Substitutions in a minibinder against a PepSY-like domain protein

The starting design was a 72-residue minibinder that laid two helices across the strands and neighbouring loops of its target, a beta-lactamase-inhibitor-like PepSY-like domain-containing protein from Bacteroidota. All structures and binding outcomes here were computed predictions, with no experiment behind them.

Target sequence: MKTEKIKIIPTEGCSLIMFGASDTDVLNAIGEPDDRESIEEDEEDYNSEIWYYDDYGITLFLDEMDDEGLLVSGIELENENCELEGVSVIGKSIDEIKKIAVKANYGELDEEKEEWGEYRLSYEDKIIDFYFDENKKLISISIGME

Starting design: EKAKEAIEKKIPRLEKAISRAESFKEQKAKALEENGHDSFTSFRDLRAVGFLLRRKKRLLSQLEELIAEESQ

The predicted pose of the binder on its target:
Amino acid sequence: MKTEKIKIIPTEGCSLIMFGASDTDVLNAIGEPDDRESIEEDEEDYNSEIWYYDDYGITLFLDEMDDEGLLVSGIELENENCELEGVSVIGKSIDEIKKIAVKANYGELDEEKEEWGEYRLSYEDKIIDFYFDENKKLISISIGME
Amino acid sequence: EKAKEAIEKKIPRLEKAISRAESFKEQKAKALEENGHDSFTSFRDLRAVGFLLRRKKRLLSQLEELIAEESQ
Repeated sequence: MKTEKIKIIPTEGCSLIMFGASDTDVLNAIGEPDDRESIEEDEEDYNSEIWYYDDYGITLFLDEMDDEGLLVSGIELENENCELEGVSVIGKSIDEIKKIAVKANYGELDEEKEEWGEYRLSYEDKIIDFYFDENKKLISISIGME
Repeated sequence: EKAKEAIEKKIPRLEKAISRAESFKEQKAKALEENGHDSFTSFRDLRAVGFLLRRKKRLLSQLEELIAEESQ
């Protein structure tokens, strides 16, 4: 996994890729994904794609927006070197993350233990999800465009 | 009124997208049960689809709310 710092900016993107970047912008910035999945919604609807970058420890969500093509609308980060609110957050406990969220005013929380065993905190106002493993250590952060 | 019509056209499309994403999630969950567990990659798809679903459902609620306000 890449070792450079990745700054997470809720509602805006991250230091590698900002929301609204085109598929071409992504390819120029970080190259070809290791894997792609297409989630076709309908022939008349916008396409959605998921691009996986194992070396960067990120996953990009791209949505077709009107006649602009595929644009980045979501980012999931698993990279240990990502920072949120100036803090390295991967591996932190649920309580540590809740304290960061309160201090940064992330608003109302929706939380759930997923049926596959991971724990989720979702802050809908800032469009940010936190996933924790069975030991309640943070393993993943997802952010979305407004 | 023109904005209301545009929003009303998006709602059925979004409902279909939610339904397809839910089916995709079920497919990934079934594959996980059959193929075993690798914490880095095994749950990644489930997290991704969960995030996508929550975003689409939030958008649907926002669109429905806008239509309700226009109707009053």

Binder helix 2 lay over the target's strands, presenting arginines to a largely acidic surface and setting A48 and F51 against target F61. Helix 1 ran alongside, reaching the acidic stretch that begins at target E37, and both helices touched the loop residue W116 of the target. Each round below was made from, and compared with, the current lead, meaning the best design up to that point.

Round 1 tried R47L in helix 2, where the arginine had formed salt bridges with target E76, E78 and E118 and rested against Y131 and S140. Against the current lead, R47L was predicted to bind far more weakly. The variant could not be placed reliably on the target, probably because a short, uncharged leucine offers nothing to a cluster of carboxylates. R47 stayed.

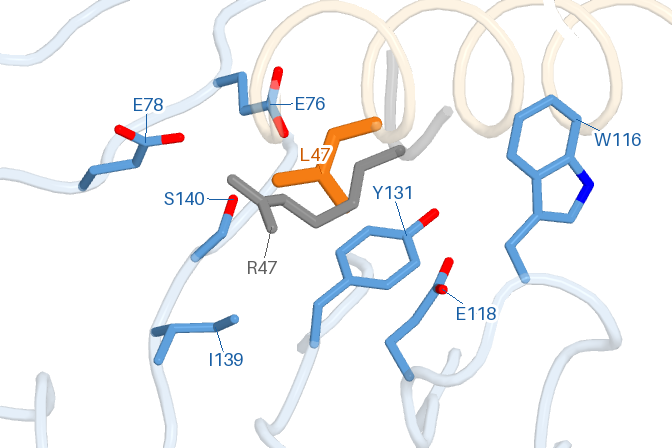
R47L near target E76, E78, E118 and Y131, with the old side chain in gray, the new one in orange and target residues in blue. Here and below, any dashes link polar atoms that lie close in one sampled model; the description keeps to bonds found in a majority of the models.

Round 2 tried K16R in helix 1, replacing a lysine paired with target D42. What K16R produced was essentially unaltered predicted binding. The arginine found no lasting partner, and the contacts of binder K25 with target W116 and binder R47 with target S140 also lapsed. The D42 salt bridge therefore seemed to contribute little, and the current lead was retained.

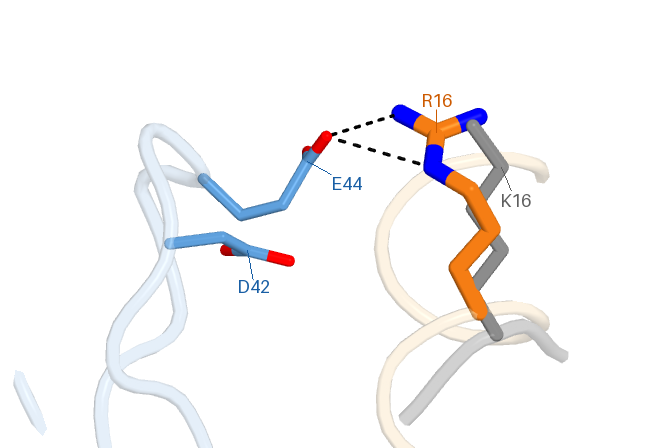
K16R beside target D42 and E44.

Round 3 tried K28H, further along helix 1, where the lysine had a salt bridge to target E37. The computed outcome for engagement of the target was no appreciable change. Histidine held no steady contact, suggesting that this ion pair was also dispensable, as those exposed to water often are. The substitution was not kept.

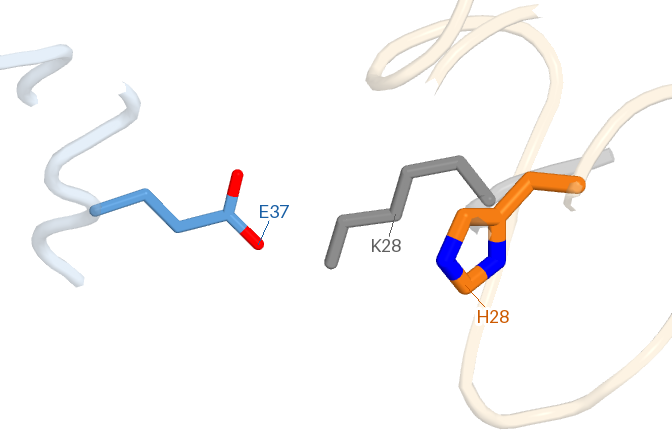
K28H beside target E37.

Round 4 tried R20H, at a helix 1 arginine that had hydrogen-bonded to the backbone of target E40 and E41. Once R20H was introduced, the design was predicted to bind neither more tightly nor more weakly. Histidine leaned on target E40, while binder L52 gained contact with target F61 and binder K16 lost target D42. These small shifts may have cancelled out, and R20 remained.

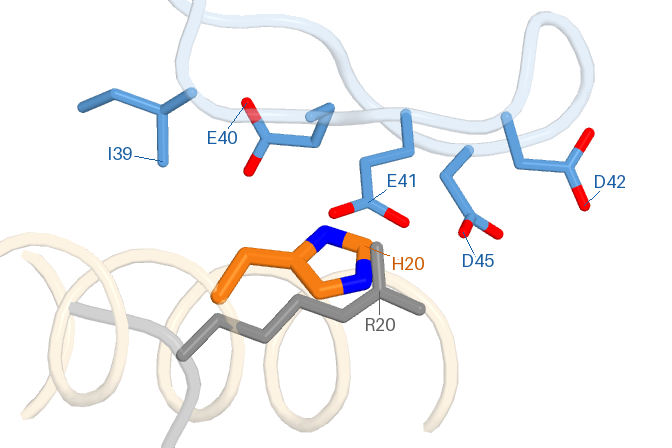
R20H with target I39, E40, E41, D42 and D45.

Round 5 evaluated A29M, at a helix 1 alanine with no regular contact to the target. The resulting design was modelled as a tighter binder than the current lead. Methionine reached target E115, although binder K25 slipped off target W116. A long, flexible side chain probably helped by covering loop surface that alanine could not reach. A29M was carried forward.

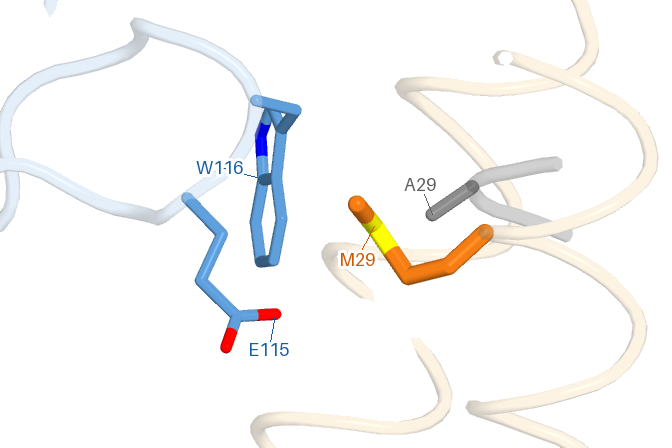
A29M beside target E115 and W116.

Round 6 combined P12A/A17G/D45Q/L52A. In helix 1, P12 had no stable partner and A17 only grazed target Y46. In helix 2, binder D45 hydrogen-bonded to target Y52 but sat near the similarly charged E37, and binder L52 lay against target I50 and F61. According to the structural model, the combination increased binding to the target.

Binder Q45 now rested on target E37 and hydrogen-bonded to it, A52 kept contact with target F61, and binder positions 12 and 17 made no steady contacts. Binder F24, R47 and F51 gained packing against target I50, E76 and I127 respectively, while binder A48 and F51 left target F61 and binder R55 lost a backbone hydrogen bond to target S73. Relief of charge repulsion and a closer fit around the smaller alanine were both plausible, but this round could not separate them. All four substitutions were carried forward.

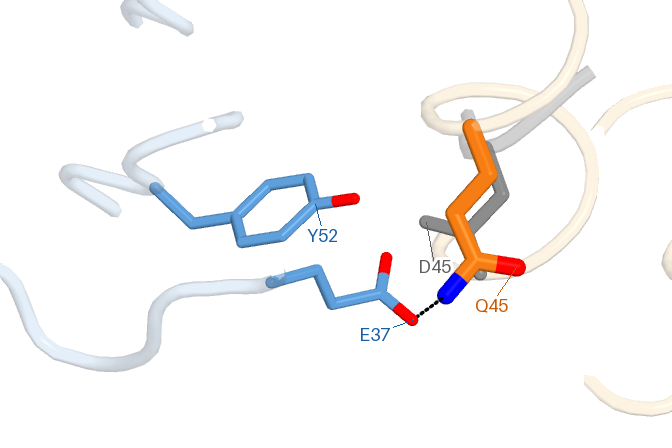
D45Q with target E37 and Y52.

Round 7 combined L46F/R47T/A52W/R54Q in helix 2. L46 had touched target W116, R47 the glutamate cluster, and A52 target F61. R54 had bridged target E114 and D129, hydrogen-bonded to Y131 and lain against the like-charged R120. Set against the current lead, the variant was far weaker in predicted binding. It had no dependable bound position and was dropped. Lost positive charge and a bulky tryptophan could each have contributed.

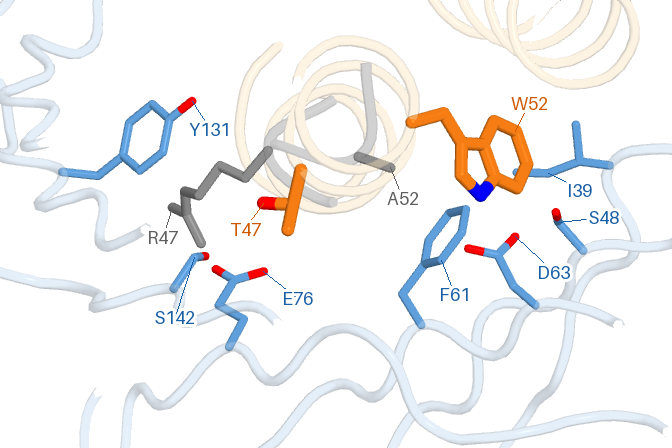
R47T and A52W laid onto the earlier design's pose, near target I39, F61, D63, E76 and Y131.

Round 8 combined M29K/R44L/Q45Y/R54D. M29 had covered target E115 and W116, while R44 had touched target Y52, paired with D54 and E78, and hydrogen-bonded to T59 and the I58 backbone. Binder Q45 had engaged target E37, and binder R54 target E114 and D129. What these substitutions produced was much weaker predicted binding, with no trustworthy placement on the target. Removing arginines and putting an aspartate among acids was a likely cause, though no single change could be blamed. None was kept.

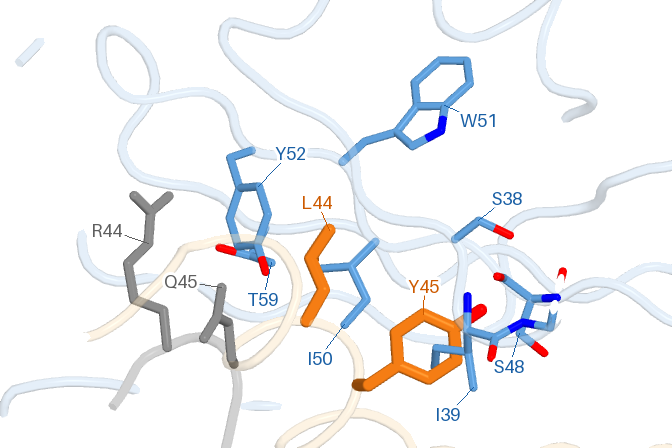
R44L and Q45Y laid onto the earlier design's pose, near target I39, I50, Y52 and T59.

Round 9 tried R47Y alone, again replacing the arginine held by target E76, E78 and E118. The predicted outcome for engagement of the target was a large loss. Tyrosine fitted against target E76, E118, Y131 and S140 and hydrogen-bonded to E118, but the salt bridges were gone. Binder R13 also lost target D66, and binder R55 lost target I127. Filling the site apparently could not replace a positive charge there, so R47 stayed.

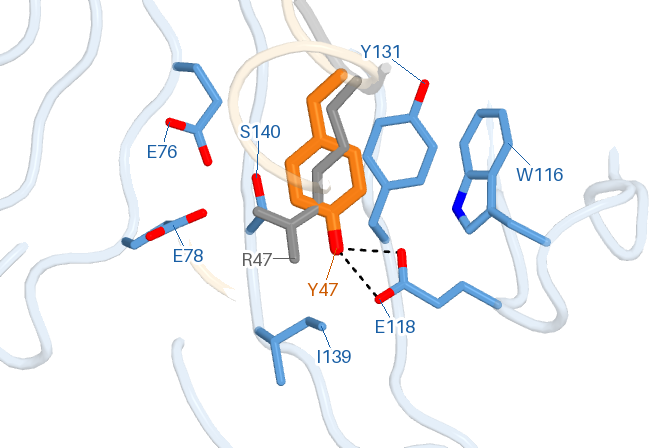
R47Y among target E76, E78, E118, Y131 and S140.

Round 10 tried K25F, at a helix 1 lysine that by then only brushed target W116. Once K25F was introduced, the design became a tighter binder in the prediction. Phenylalanine settled against that tryptophan, whose broad indole ring probably suits an aromatic neighbour better than a mobile, charged one. K25F was carried forward.

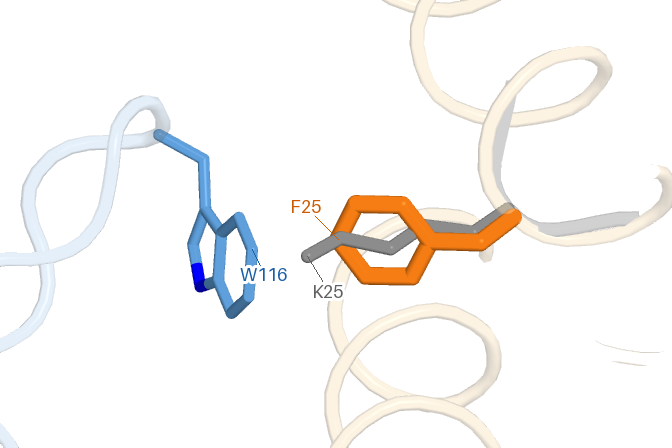
K25F beside target W116.

Round 11 evaluated R13K, at a helix 1 arginine then paired with target D66. The resulting design was expected to bind about as tightly as the current lead. Lysine merely skimmed target E64, M65, D66 and D67, so another helix 1 salt bridge appeared to matter little. The current lead was unchanged.

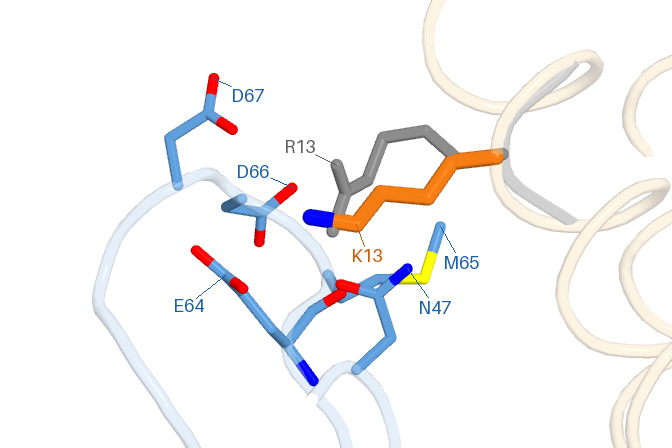
R13K near target E64, M65, D66 and D67.

Round 12 combined K16E/A21L/K56V/R58K. In helix 1, K16 had paired with target D45 and A21 had grazed target I39. In helix 2, K56 had touched target F61 and bridged to D63, and R58 had bridged to target E124 and D125. According to the structural model, the set decreased binding.

Binder L21 reached target I39 and F61, but V56 lost its hold on the target, K58 kept only target E124, and E16 scarcely met target Y46. Binder R20 also lost its salt bridge to target D45. The lost charge pairs may together have outweighed the added packing, and the set was discarded.

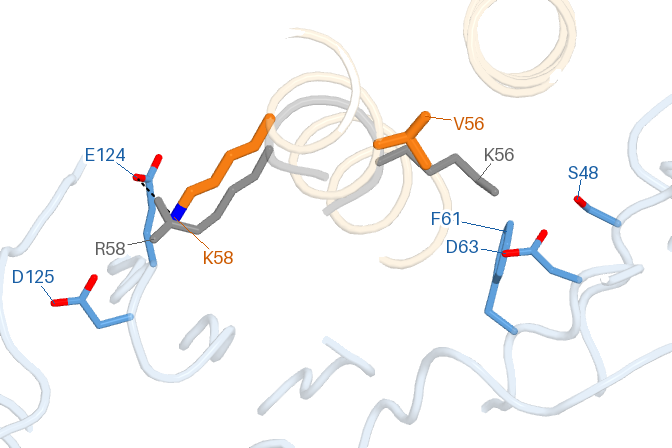
R58K and K56V with target F61, D63, E124 and D125.

Round 13 tried R55K in helix 2. The arginine had paired with target D63, lain along I127, G144 and M145, and hydrogen-bonded to the M145 backbone. Compared with the current lead, R55K was computed to bind more weakly. Lysine still touched target I127 and bonded to the backbones of S73 and M145, but the D63 salt bridge vanished, as did the contact of binder F51 with target I128. Arginine's longer reach and broad guanidinium group probably mattered beyond charge alone. R55 was retained.

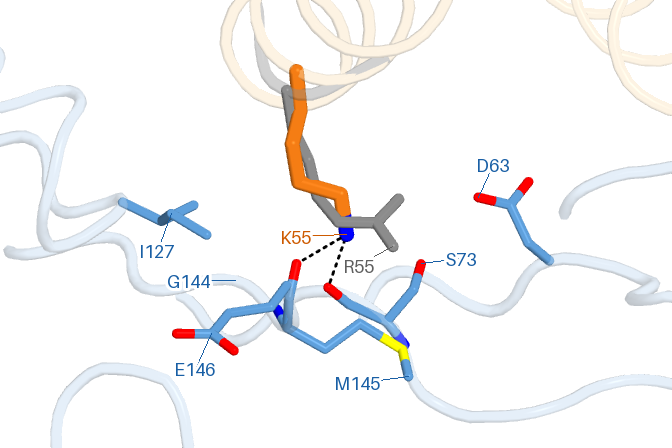
R55K among target D63, S73, I127, G144 and M145.

Round 14 combined K16Q/L46A/R47K/R58M. In that order, the old residues had engaged target D45, W116, the glutamate cluster, and E124 with D125. What the combination produced was far weaker modelled binding.

Binder K47 kept salt bridges to target E76 and E118 but not E78, and M58 touched target E124 without a charge to pair with it. Binder Q16 and A46 were left with only glancing contacts, and binder R44 also lost target E78. Several losses probably added up, so the cost of lysine at position 47 by itself remained unknown. The set was dropped.

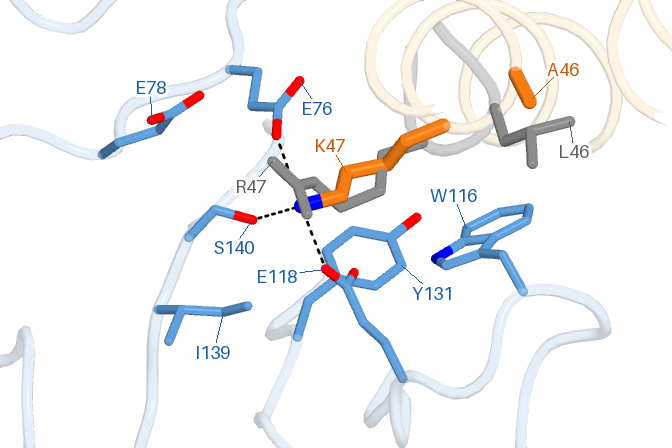
R47K and L46A with target E76, E78, W116, E118 and Y131.

Round 15 tried A52L, restoring the original leucine where alanine sat against target F61. The computed outcome for engagement of the target was a large loss. Leucine only grazed target I39, S48 and D63. Binder A48 and F51 returned to target F61, while binder F24, R47 and F51 lost packing against target I50, E76 and I128 respectively. This undid much of the rearrangement of round 6, suggesting that a small residue at position 52 let both helices seat better. A52 stayed.

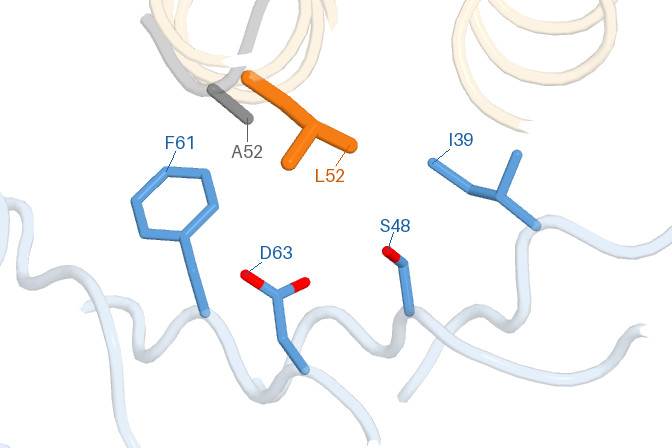
A52L near target I39, S48, F61 and D63.

Round 16 combined M29I/R44K/R47I/A48L. M29 had covered target E115 and W116, R44 had bridged target D54 and E78, R47 had occupied the glutamate cluster, and A48 had touched target I50. With these introduced, the design became a far weaker predicted binder.

Binder L48 spread over target T59, F61, G74, I75 and E76, but I47 retained only target Y131, K44 lost target D54, and I29 and F25 came away from the target loop. The loss of charge at position 47 fitted earlier rounds, although the other changes may have shared the cost. Nothing was carried forward.

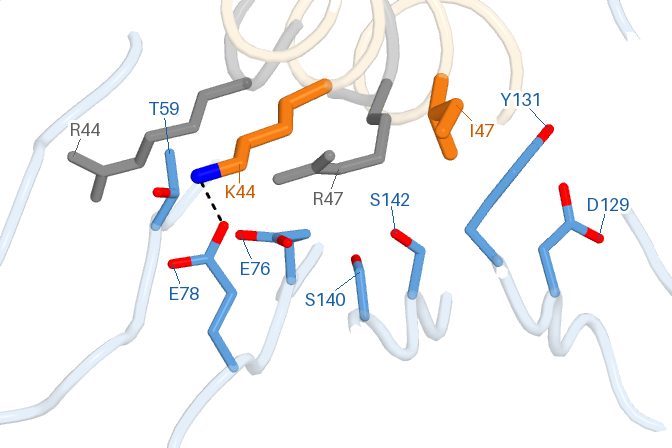
R47I and R44K with target T59, E76, E78 and Y131.

Round 17 evaluated F24P/F43A/Q45I/R55Y. F24 had rested on target I39 and I50, F43 on target W116 and E118, and Q45 on target E37, while R55 had linked target D63 and M145. The resulting design was predicted to be a much looser binder than the current lead.

Binder P24 kept only target I39, A43 hardly reached its former partners, and I45 shifted to target I50. Binder Y55 lay against target E124, I127 and D129, hydrogen-bonding to D129. Reduced aromatic packing, lost polar contacts and a proline within a helix were all possible causes. The set was discarded.

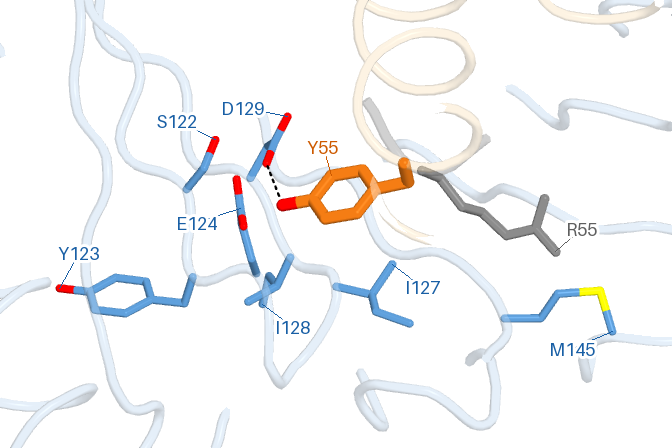
R55Y near target E124, I127, D129 and M145.

Round 18 tried A21R, at the helix 1 alanine that lightly touched target I39. According to the structural model, A21R greatly decreased binding. Arginine pressed against target I39 without forming a salt bridge. Binder K16 gained one with target D42, but binder F24, Q45 and F51 lost packing against target I50, E37 and I128 respectively. The large side chain may have pushed the binder out of its seat, and A21 was retained.

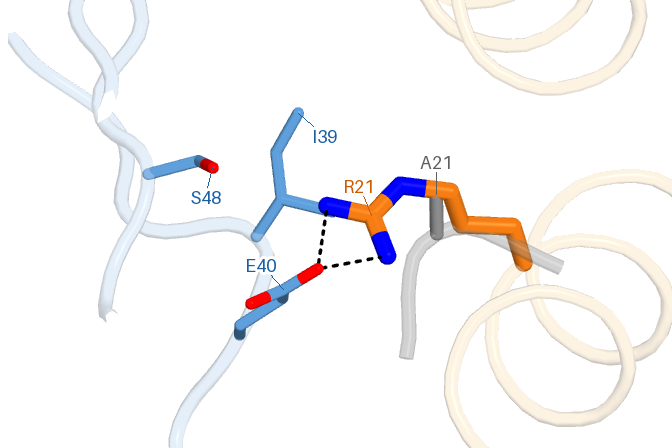
A21R beside target I39, E40 and S48.

The best design overall was the one from round 10, carrying P12A/A17G/K25F/A29M/D45Q/L52A. It was predicted to bind far better than the starting design, and its interface was modelled with confidence.

Final design: EKAKEAIEKKIARLEKGISRAESFFEQKMKALEENGHDSFTSFRQLRAVGFALRRKKRLLSQLEELIAEESQ

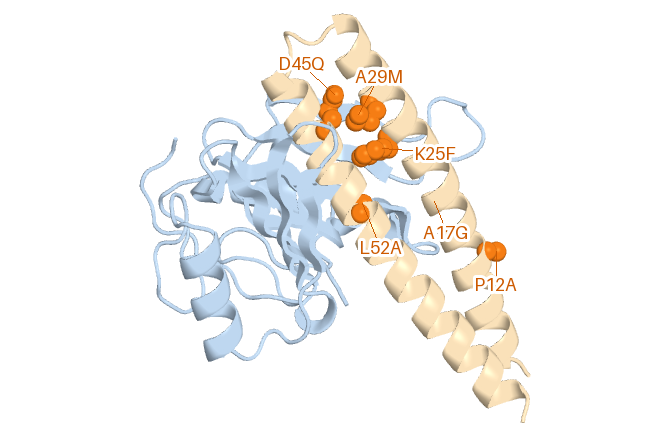
The whole final complex, with the target in pale blue, the binder in pale orange and the side chains that differ from the start as orange spheres.

For this target, the predictions favored a positively charged helix 2 matched to the acidic surface. The clearest requirement was arginine at binder position 47, facing target E76, E78 and E118, followed by arginine rather than lysine at 55, facing target D63 and M145. Binder R44, R54, K56 and R58 extended that network, though they were changed only in combinations. The helix 1 charges at 13, 16, 20 and 28 each tolerated the single substitution tried.

The predictions also favored nonpolar cover for the target loop at E115 and W116, from phenylalanine at binder position 25 and methionine at 29, alongside F43 and L46. Binder F24 and the unvaried F51 supplied further packing, and position 52 did best as alanine. Glutamine at 45 suited target E37, although its benefit was never isolated. The changes to avoid were an uncharged residue at 47, added bulk at 21 or 52 and, more tentatively, acidic side chains facing the target's own.